The starting design was a 64-residue minibinder whose two helices lay against a largely helical face of a PaREP1 domain containing protein from the TACK group. All structures and effects on binding described here were computed, not measured in a laboratory.

Target sequence: MEGRVDIYLSDAEEFLNEAIEEFNNGVKSGDQLKIRDAAEKAWNAVVQATNALIFAFMKKVPASHWERRRLLRELELANQVIAQLGFRDRYSARERNFHELVFYEGIVDINDIKVELDKVRRYINDVKNVIQVISH

Starting binder sequence: MTREEKIQLFRDLEKAGMAVYFATQGLQAEFAGDEELDKPLLKAYERARATRKFGFKQAMKLLQ

Predicted complex (target, then binder):
Amino acid sequence: MEGRVDIYLSDAEEFLNEAIEEFNNGVKSGDQLKIRDAAEKAWNAVVQATNALIFAFMKKVPASHWERRRLLRELELANQVIAQLGFRDRYSARERNFHELVFYEGIVDINDIKVELDKVRRYINDVKNVIQVISH
Amino acid sequence: MTREEKIQLFRDLEKAGMAVYFATQGLQAEFAGDEELDKPLLKAYERARATRKFGFKQAMKLLQ
């Protein structure tokens, strides 16, 4: 019933909210496994927000992180507003900082993760704003 | 069953839902526009979404 864009955006918001909740719990309890899980959920929030952006503009469902990066490049080449917002570089940085460094390598810096979570919030908000412009 | 064991079962349920969520999302990418598979894959995806969220919420509720 709801369009795929709305589902992807709802999932992005929910993953980020869960990441924040689990991160705060992990910090209070000293549980680094929860912090690593929170980082993966923050990354999944970025993935779903990116799925929303790609589907809204191209009607494609990406199959991999490689394909998402490739399609973001195509969108930036085709749309000056998307290029100015720099979603492809931001996507790659969140992949590095959450998925690779925290989740897989276990490098936990609480202050850095707080900053990174704020960047995910802004990423999702910017995606929502860009999508809102084309739907009107 | 101990509180910790209950928490882990809900986390296991969350993880199972998440695995189905990503698998159906990938299959939707592969079979986009397939008249026989689009609806069943969407339904499986939606059920996986609900299962994942339920498992997470219940696990976190028990931690509090």

On the binder's first helix, Tyr21 hydrogen bonded to target Asp11 and Gln48 and rested against target Phe15. At either end of that contact surface, Arg11 paired with target Glu22 and Asp37, and Ala29 met a target loop at Val61 and Ala63. The second helix presented Arg49, Arg52 and Lys53 to the target's acidic row of Asp11, Glu14 and Glu18, with Phe56 and Met60 lying near target Glu21. Below, residues belong to the binder unless marked as the target's.

## Trial 1: position 29

Ala29 to Ser left the modelled interaction about the same. Serine kept the contacts with target Val61 and Ala63 and added a hydrogen bond to that valine's backbone. The bond may only have repaid the cost of taking a hydroxyl out of water. The starting design remained the incumbent, the best so far.

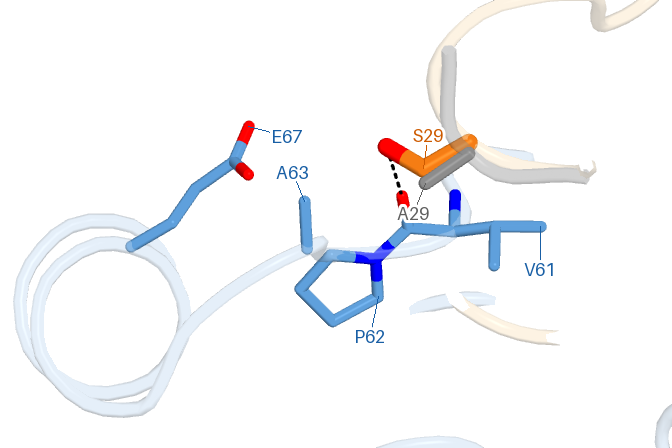
Ala29 to Ser beside target Val61, Pro62 and Ala63, with the old side chain gray, the new one orange and target residues blue. The close-ups each come from a single predicted structure, whose polar contacts are dashed; the description keeps to bonds found in a majority of the models.

## Trial 2: positions 28, 49 and 64

Gln28 to Tyr, Arg49 to Leu and Gln64 to Lys together made the modelled interaction much weaker. Tyr28 reached target Arg4 and Val61, and Lys64 paired with target Glu21. Leu49 still touched target Asp11 but lost arginine's salt bridge to it. Covering that carboxylate with an uncharged side chain was a plausible cause, though not an isolated one.

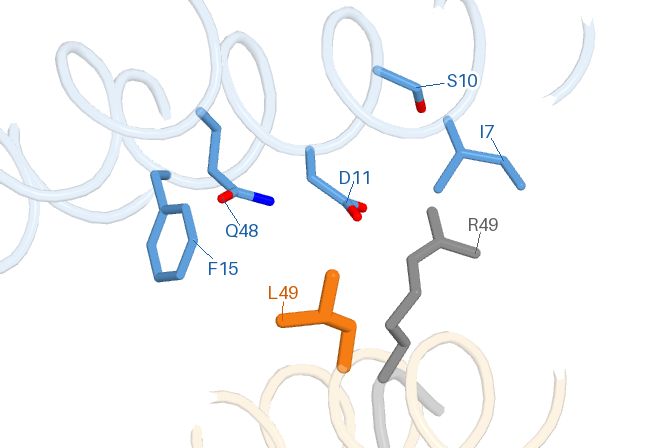
Arg49 to Leu near target Ile7, Asp11 and Phe15.

## Trial 3: position 49

With Arg49 to Lys, the modelled interaction was essentially unchanged, and the edit was not kept. Lysine preserved the salt bridge to target Asp11, although its contact with target Ile7 and Lys53's bridge to the same aspartate disappeared. This suggested that charge mattered more here than arginine's shape.

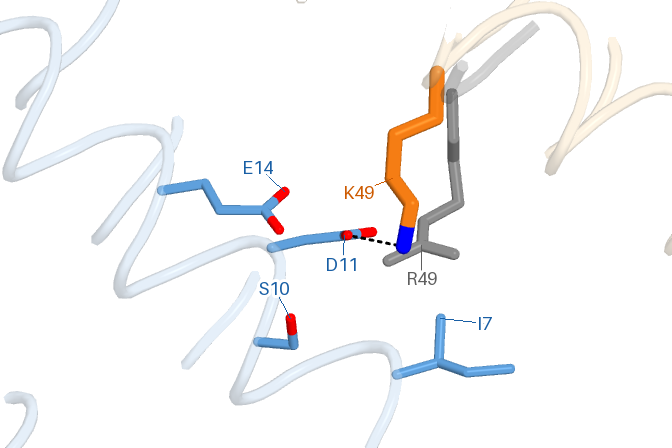
Arg49 to Lys near target Ile7, Asp11 and Glu14.

## Trial 4: positions 14 and 21

Combining Glu14 to Trp with Tyr21 to Arg weakened the modelled interaction. Trp14 gave up a salt bridge to target Lys41, lying against it instead and hydrogen bonding to target Glu18. Arg21 kept tyrosine's partners and formed a salt bridge with target Asp11. The lost charge pair or the lost tyrosine ring could have outweighed these gains.

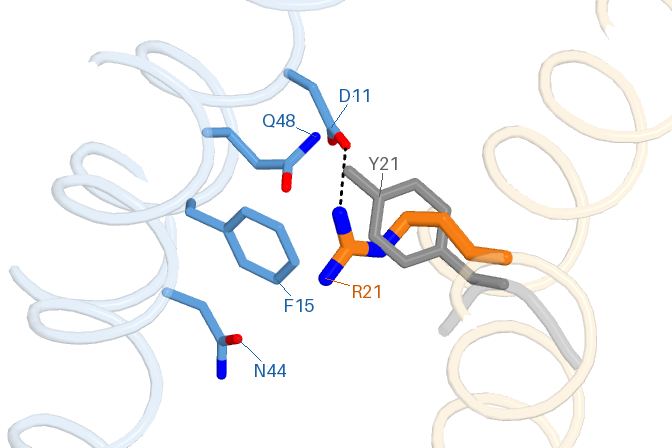
Tyr21 to Arg among target Asp11, Phe15 and Gln48.

## Trial 5: positions 28 and 45

Gln28 to Phe and Tyr45 to Ile gave a weaker modelled interaction. Phe28 leaned on target Arg4, which glutamine had only grazed. Tyr45 had touched target Ile7 and hydrogen bonded to target Asp11, whereas the shorter isoleucine held no lasting contact, perhaps the more costly change.

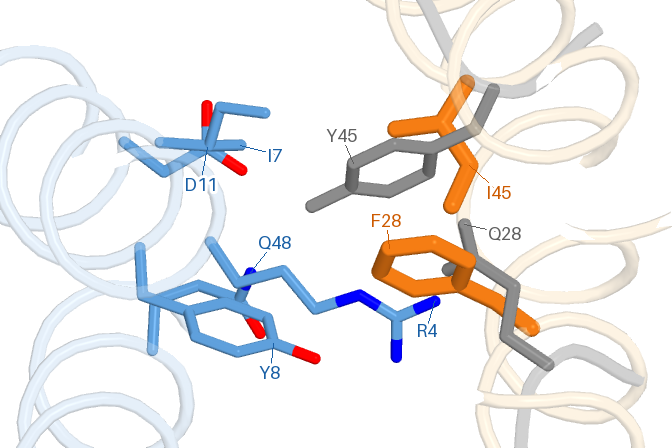
Tyr45 to Ile and Gln28 to Phe with target Arg4, Ile7 and Asp11.

## Trial 6: positions 28, 46 and 52

After Gln28 to His, Glu46 to Gln and Arg52 to Gln, the modelled interaction got stronger, and this variant became the incumbent. His28 hydrogen bonded to target Tyr8, and Gln46 settled against target Ile7. Gln52 replaced a salt bridge to target Glu18 with a hydrogen bond, removing a positive charge from beside target Lys41. Elsewhere, Met18 met target Phe15, Ala32 met target Val61 and Asp38 paired with target Arg4. Reduced repulsion and the new contacts may both have helped, but no single edit could be credited.

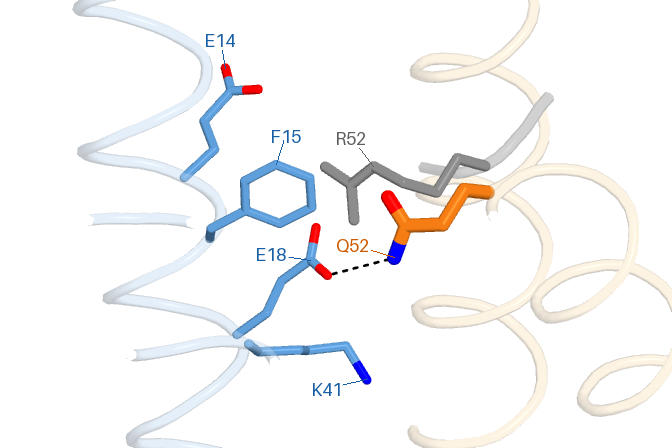
Arg52 to Gln near target Phe15, Glu18 and Lys41.

## Trial 7: positions 14, 28 and 52

Glu14 to Asp, His28 to Tyr and Gln52 to Gly weakened the modelled interaction relative to the new incumbent. Asp14 retained the bridge to target Lys41, but Tyr28 bonded to target Arg4 in place of target Tyr8, and Gly52 lost the bond to target Glu18. Glycine also tends to destabilize helices, which may have added to the cost.

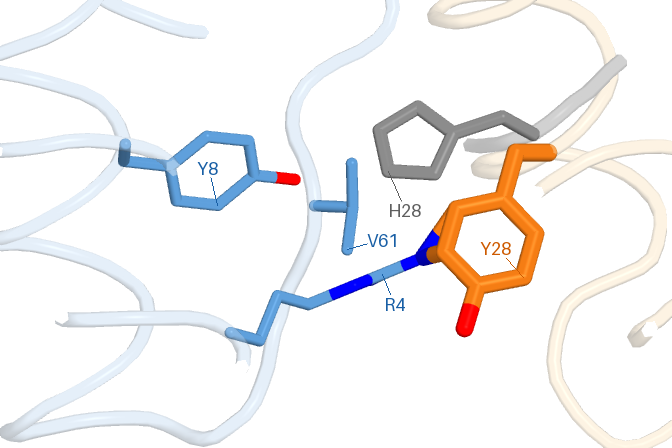
His28 to Tyr among target Arg4, Tyr8 and Val61.

## Trial 8: positions 29 and 56

Ala29 to Lys with Phe56 to Asp left the modelled interaction far weaker. The binder could not be placed reliably, so only the old contacts offered clues. Lysine may have been too long for alanine's place against the target loop, while aspartate put a negative charge where a ring had covered target Glu18, Glu22 and Lys41.

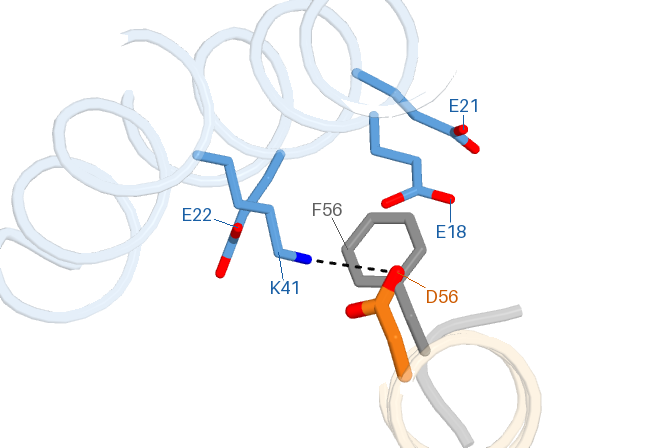
Phe56 to Asp with target Glu18, Glu21, Glu22 and Lys41.

## Trial 9: positions 42 and 53

Leu42 to Glu and Lys53 to Asn made little difference to the modelled interaction, and the incumbent stayed. Glu42 kept leucine's contact with target Ile7 but not with target Arg4. Asn53 exchanged a salt bridge to target Glu14 for a hydrogen bond to target Glu18. Both positions seemed tolerant, unless opposing effects cancelled.

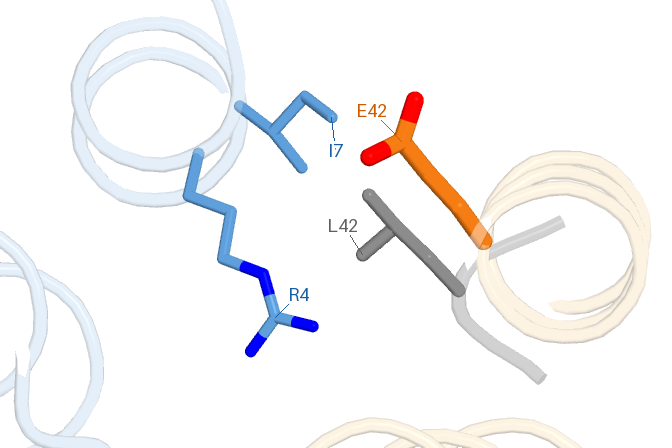
Leu42 to Glu beside target Arg4 and Ile7.

## Trial 10: positions 21, 32 and 45

Tyr21 to His, Ala32 to Trp and Tyr45 to Ser sharply weakened the modelled interaction, and no dependable pose emerged. Both tyrosines had hydrogen bonded to target Gln48, and their shorter replacements probably could not span the same distance. Tryptophan also added considerable bulk where alanine had touched target Val61.

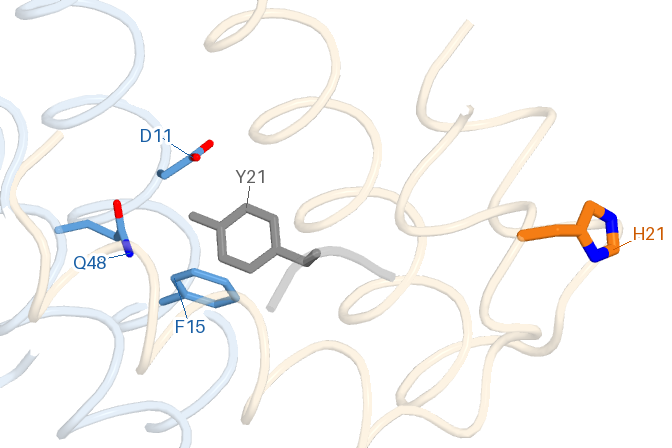
Tyr21 to His, laid onto the earlier design's pose, with target Asp11, Phe15 and Gln48.

## Trial 11: positions 22, 46 and 49

With Phe22 to Lys, Gln46 to Asn and Arg49 to Gln, the modelled interaction became much weaker and the binder's placement uncertain. In the incumbent, Arg49 bridged to target Asp11, Glu14 and Glu18, which neutral glutamine could not do. That was a likely contributor, although Phe22's contact with target Asn44 and Gln46's with target Ile7 were also at stake.

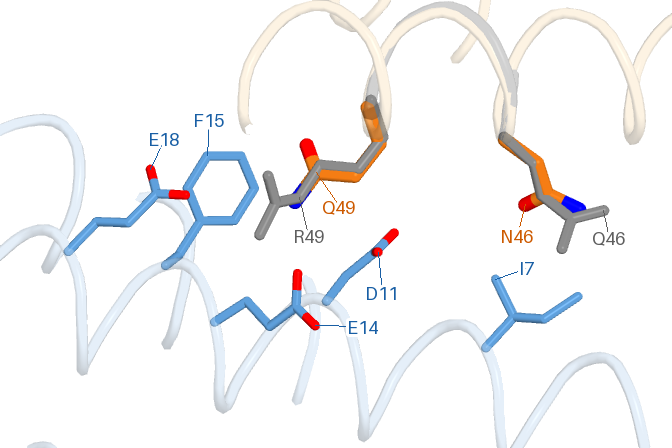
Arg49 to Gln and Gln46 to Asn with target Ile7, Asp11, Glu14 and Glu18.

## Trial 12: positions 11 and 21

Arg11 to Asn and Tyr21 to Glu produced a far weaker modelled interaction. Asn11 lost the salt bridges to target Glu22 and Asp37. Glu21 lost the hydrogen bonds to target Asp11 and Gln48 and only brushed target Phe15. Both edits made the binder more negative, which presumably suited this acidic surface poorly.

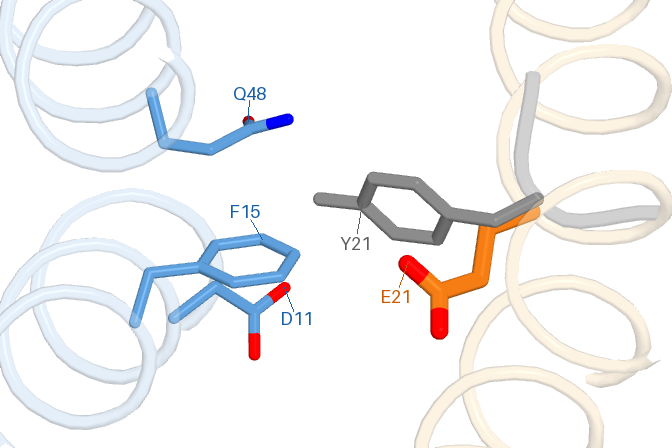
Tyr21 to Glu near target Asp11, Phe15 and Gln48.

## Trial 13: positions 29, 52 and 60

Ala29 to Phe, Gln52 to Met and Met60 to Lys greatly weakened the modelled interaction and shifted the pose. Phe29 lost alanine's contacts with target Val61 and Ala63, possibly because the ring did not fit. Met52 touched target Phe15 but gave up the bond to target Glu18. New salt bridges from Lys60 to target Glu18 and Glu21 did not rescue the combination.

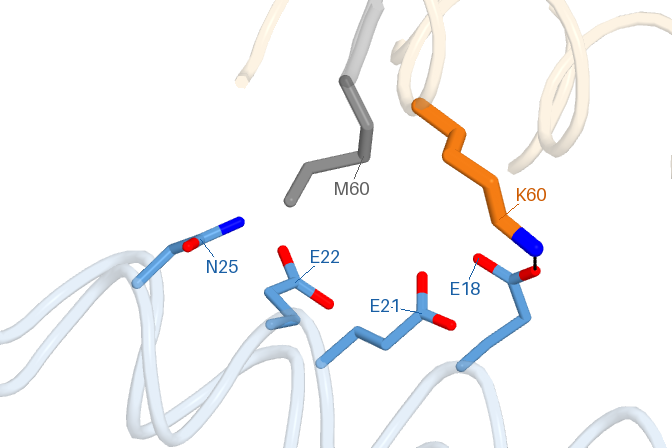
Met60 to Lys near target Glu18, Glu21 and Asn25.

## Trial 14: positions 32 and 37

Following Ala32 to Phe and Leu37 to Lys, the modelled interaction was much weaker, with no trustworthy pose. Ala32 had touched target Val61, and Leu37 had no persistent target partner, so the contacts did not explain the loss. A disturbance of the binder's own packing was one possibility.

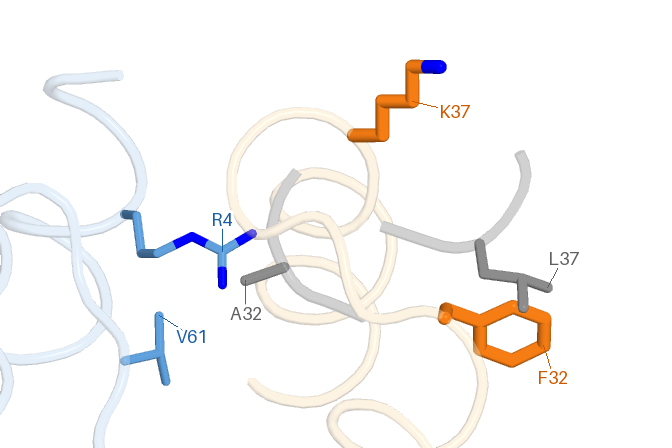
Ala32 to Phe and Leu37 to Lys, laid onto the earlier design's pose, with target Arg4 and Val61.

## Trial 15: position 22

Phe22 to Leu strengthened the modelled interaction and was carried forward. Leucine scarcely reached target Asn44, against which the ring had rested. Meanwhile Arg11 lost its bridge to target Glu22 and sat near target Lys34 instead of target Lys41, and Glu14 was no longer close to target Asp37. A smaller side chain may have let the helix settle better, but the contacts gave no clear reason.

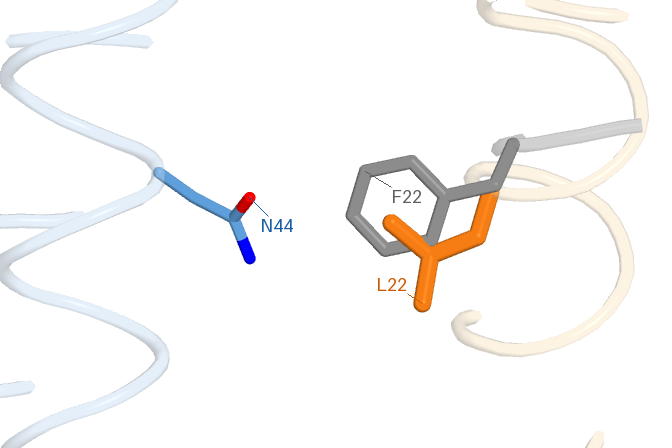
Phe22 to Leu beside target Asn44.

## Trial 16: positions 46, 49 and 56

Gln46 to Leu, Arg49 to Tyr and Phe56 to Asn made the modelled interaction far weaker, leaving the pose unresolved. Besides altering the side chain next to target Ile7, the edits removed both the charge facing the target's acidic row and the ring spanning target Glu18, Glu21, Glu22 and Lys41. Either removal could have been decisive.

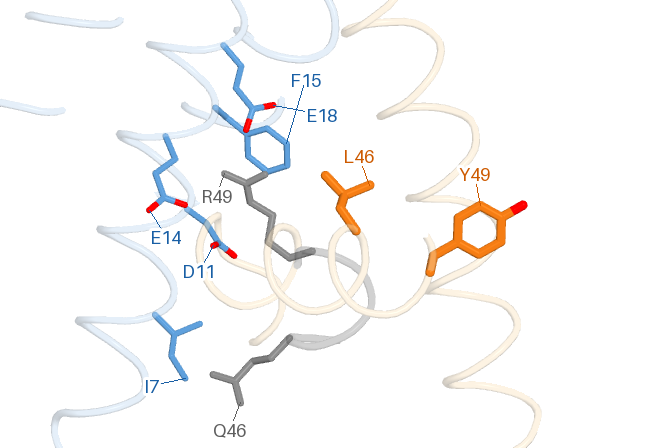
Arg49 to Tyr and Gln46 to Leu, laid onto the earlier design's pose, with target Ile7, Asp11, Glu14 and Glu18.

## Trial 17: position 11

Under Arg11 to Lys, the modelled interaction held about level, so the incumbent kept arginine. By now Arg11 made no salt bridge, and lysine merely reproduced its positive charge near target Lys34.

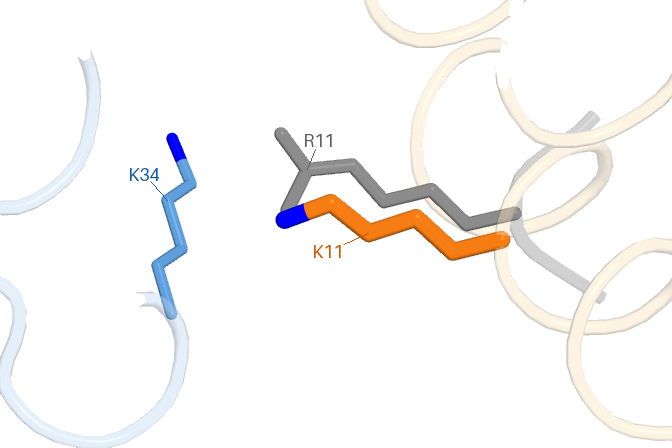
Arg11 to Lys beside target Lys34.

## Trial 18: position 11

Arg11 to His brought no appreciable change in the modelled interaction and was not retained. A hydrogen bond to target Lys34 replaced the close approach of like charges. That this seemingly helpful exchange achieved so little suggested that the position mattered little in this incumbent.

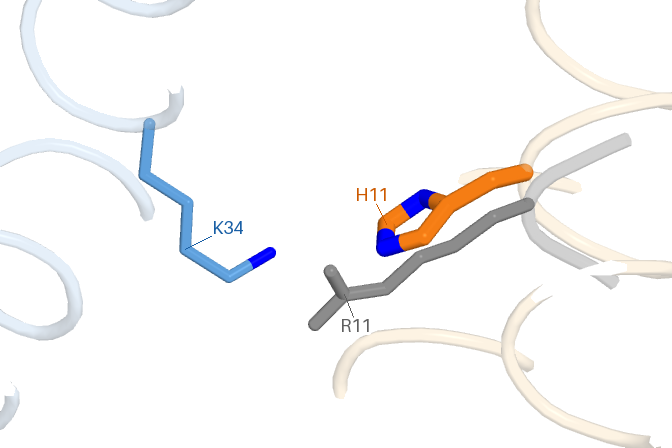
Arg11 to His beside target Lys34.

## Trial 19: positions 24 and 32

Thr24 to Val and Ala32 to Tyr yielded a stronger modelled interaction and a new incumbent. Position 24 had no stable target contact before or after. From the binder's loop, Tyr32 spread across target Arg4, Phe55 and Val61, where alanine had reached only the valine, and His28 gained contact with that valine too. The broader packing was the likeliest explanation, though Val24 may have helped within the helix. Since Trp32 and Phe32 had appeared in much weaker modelled complexes, either their companion edits were responsible or an aromatic ring alone was not enough.

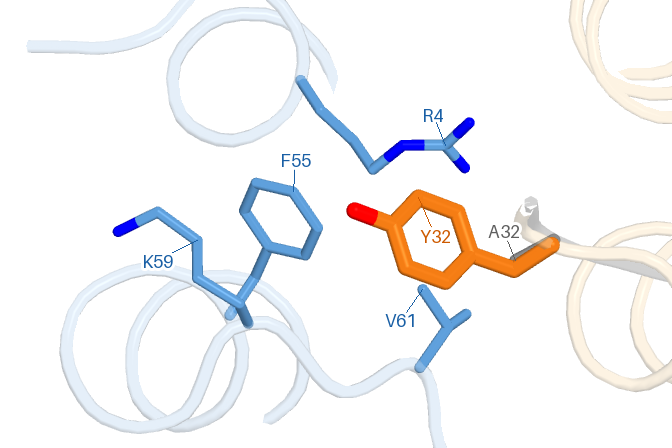
Ala32 to Tyr among target Arg4, Phe55, Lys59 and Val61.

## The resulting design and what the predictions favored

The best design overall came from trial 19: MTREEKIQLFRDLEKAGMAVYLAVQGLHAEFYGDEELDKPLLKAYQRARATQKFGFKQAMKLLQ

It carried Phe22 to Leu, Thr24 to Val, Gln28 to His, Ala32 to Tyr, Glu46 to Gln and Arg52 to Gln. Its modelled interaction was far stronger than the starting design's, and its interface was predicted with confidence.

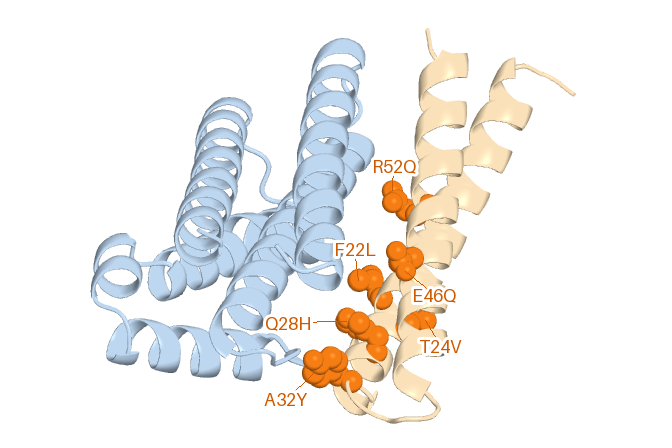
The final complex, with the target pale blue, the binder pale orange and side chains that differ from the start as orange spheres.

At the center of the interface, the predictions favored tyrosines at binder positions 21 and 45, hydrogen bonding around target Asp11 and Gln48, and a positive charge at 49 facing the acidic row. Lysine matched arginine there in the starting design. Further along, they favored Phe56 across the target's charged side chains and a neutral hydrogen bonder at 52. Toward the target loop, the preferred set was His28, a small residue at 29, and Tyr32 together with Val24. Leucine over phenylalanine at 22 was the only gain traced to a single edit, while positions 42, 53 and eventually 11 tolerated change.

The predictions disfavored designs that neutralized position 49, replaced Tyr21 or Tyr45, put a small polar residue at 56, added bulk at 29, or paired Phe32 with Lys37. Each of these came from combined edits, so they indicated likely risks rather than isolated causes.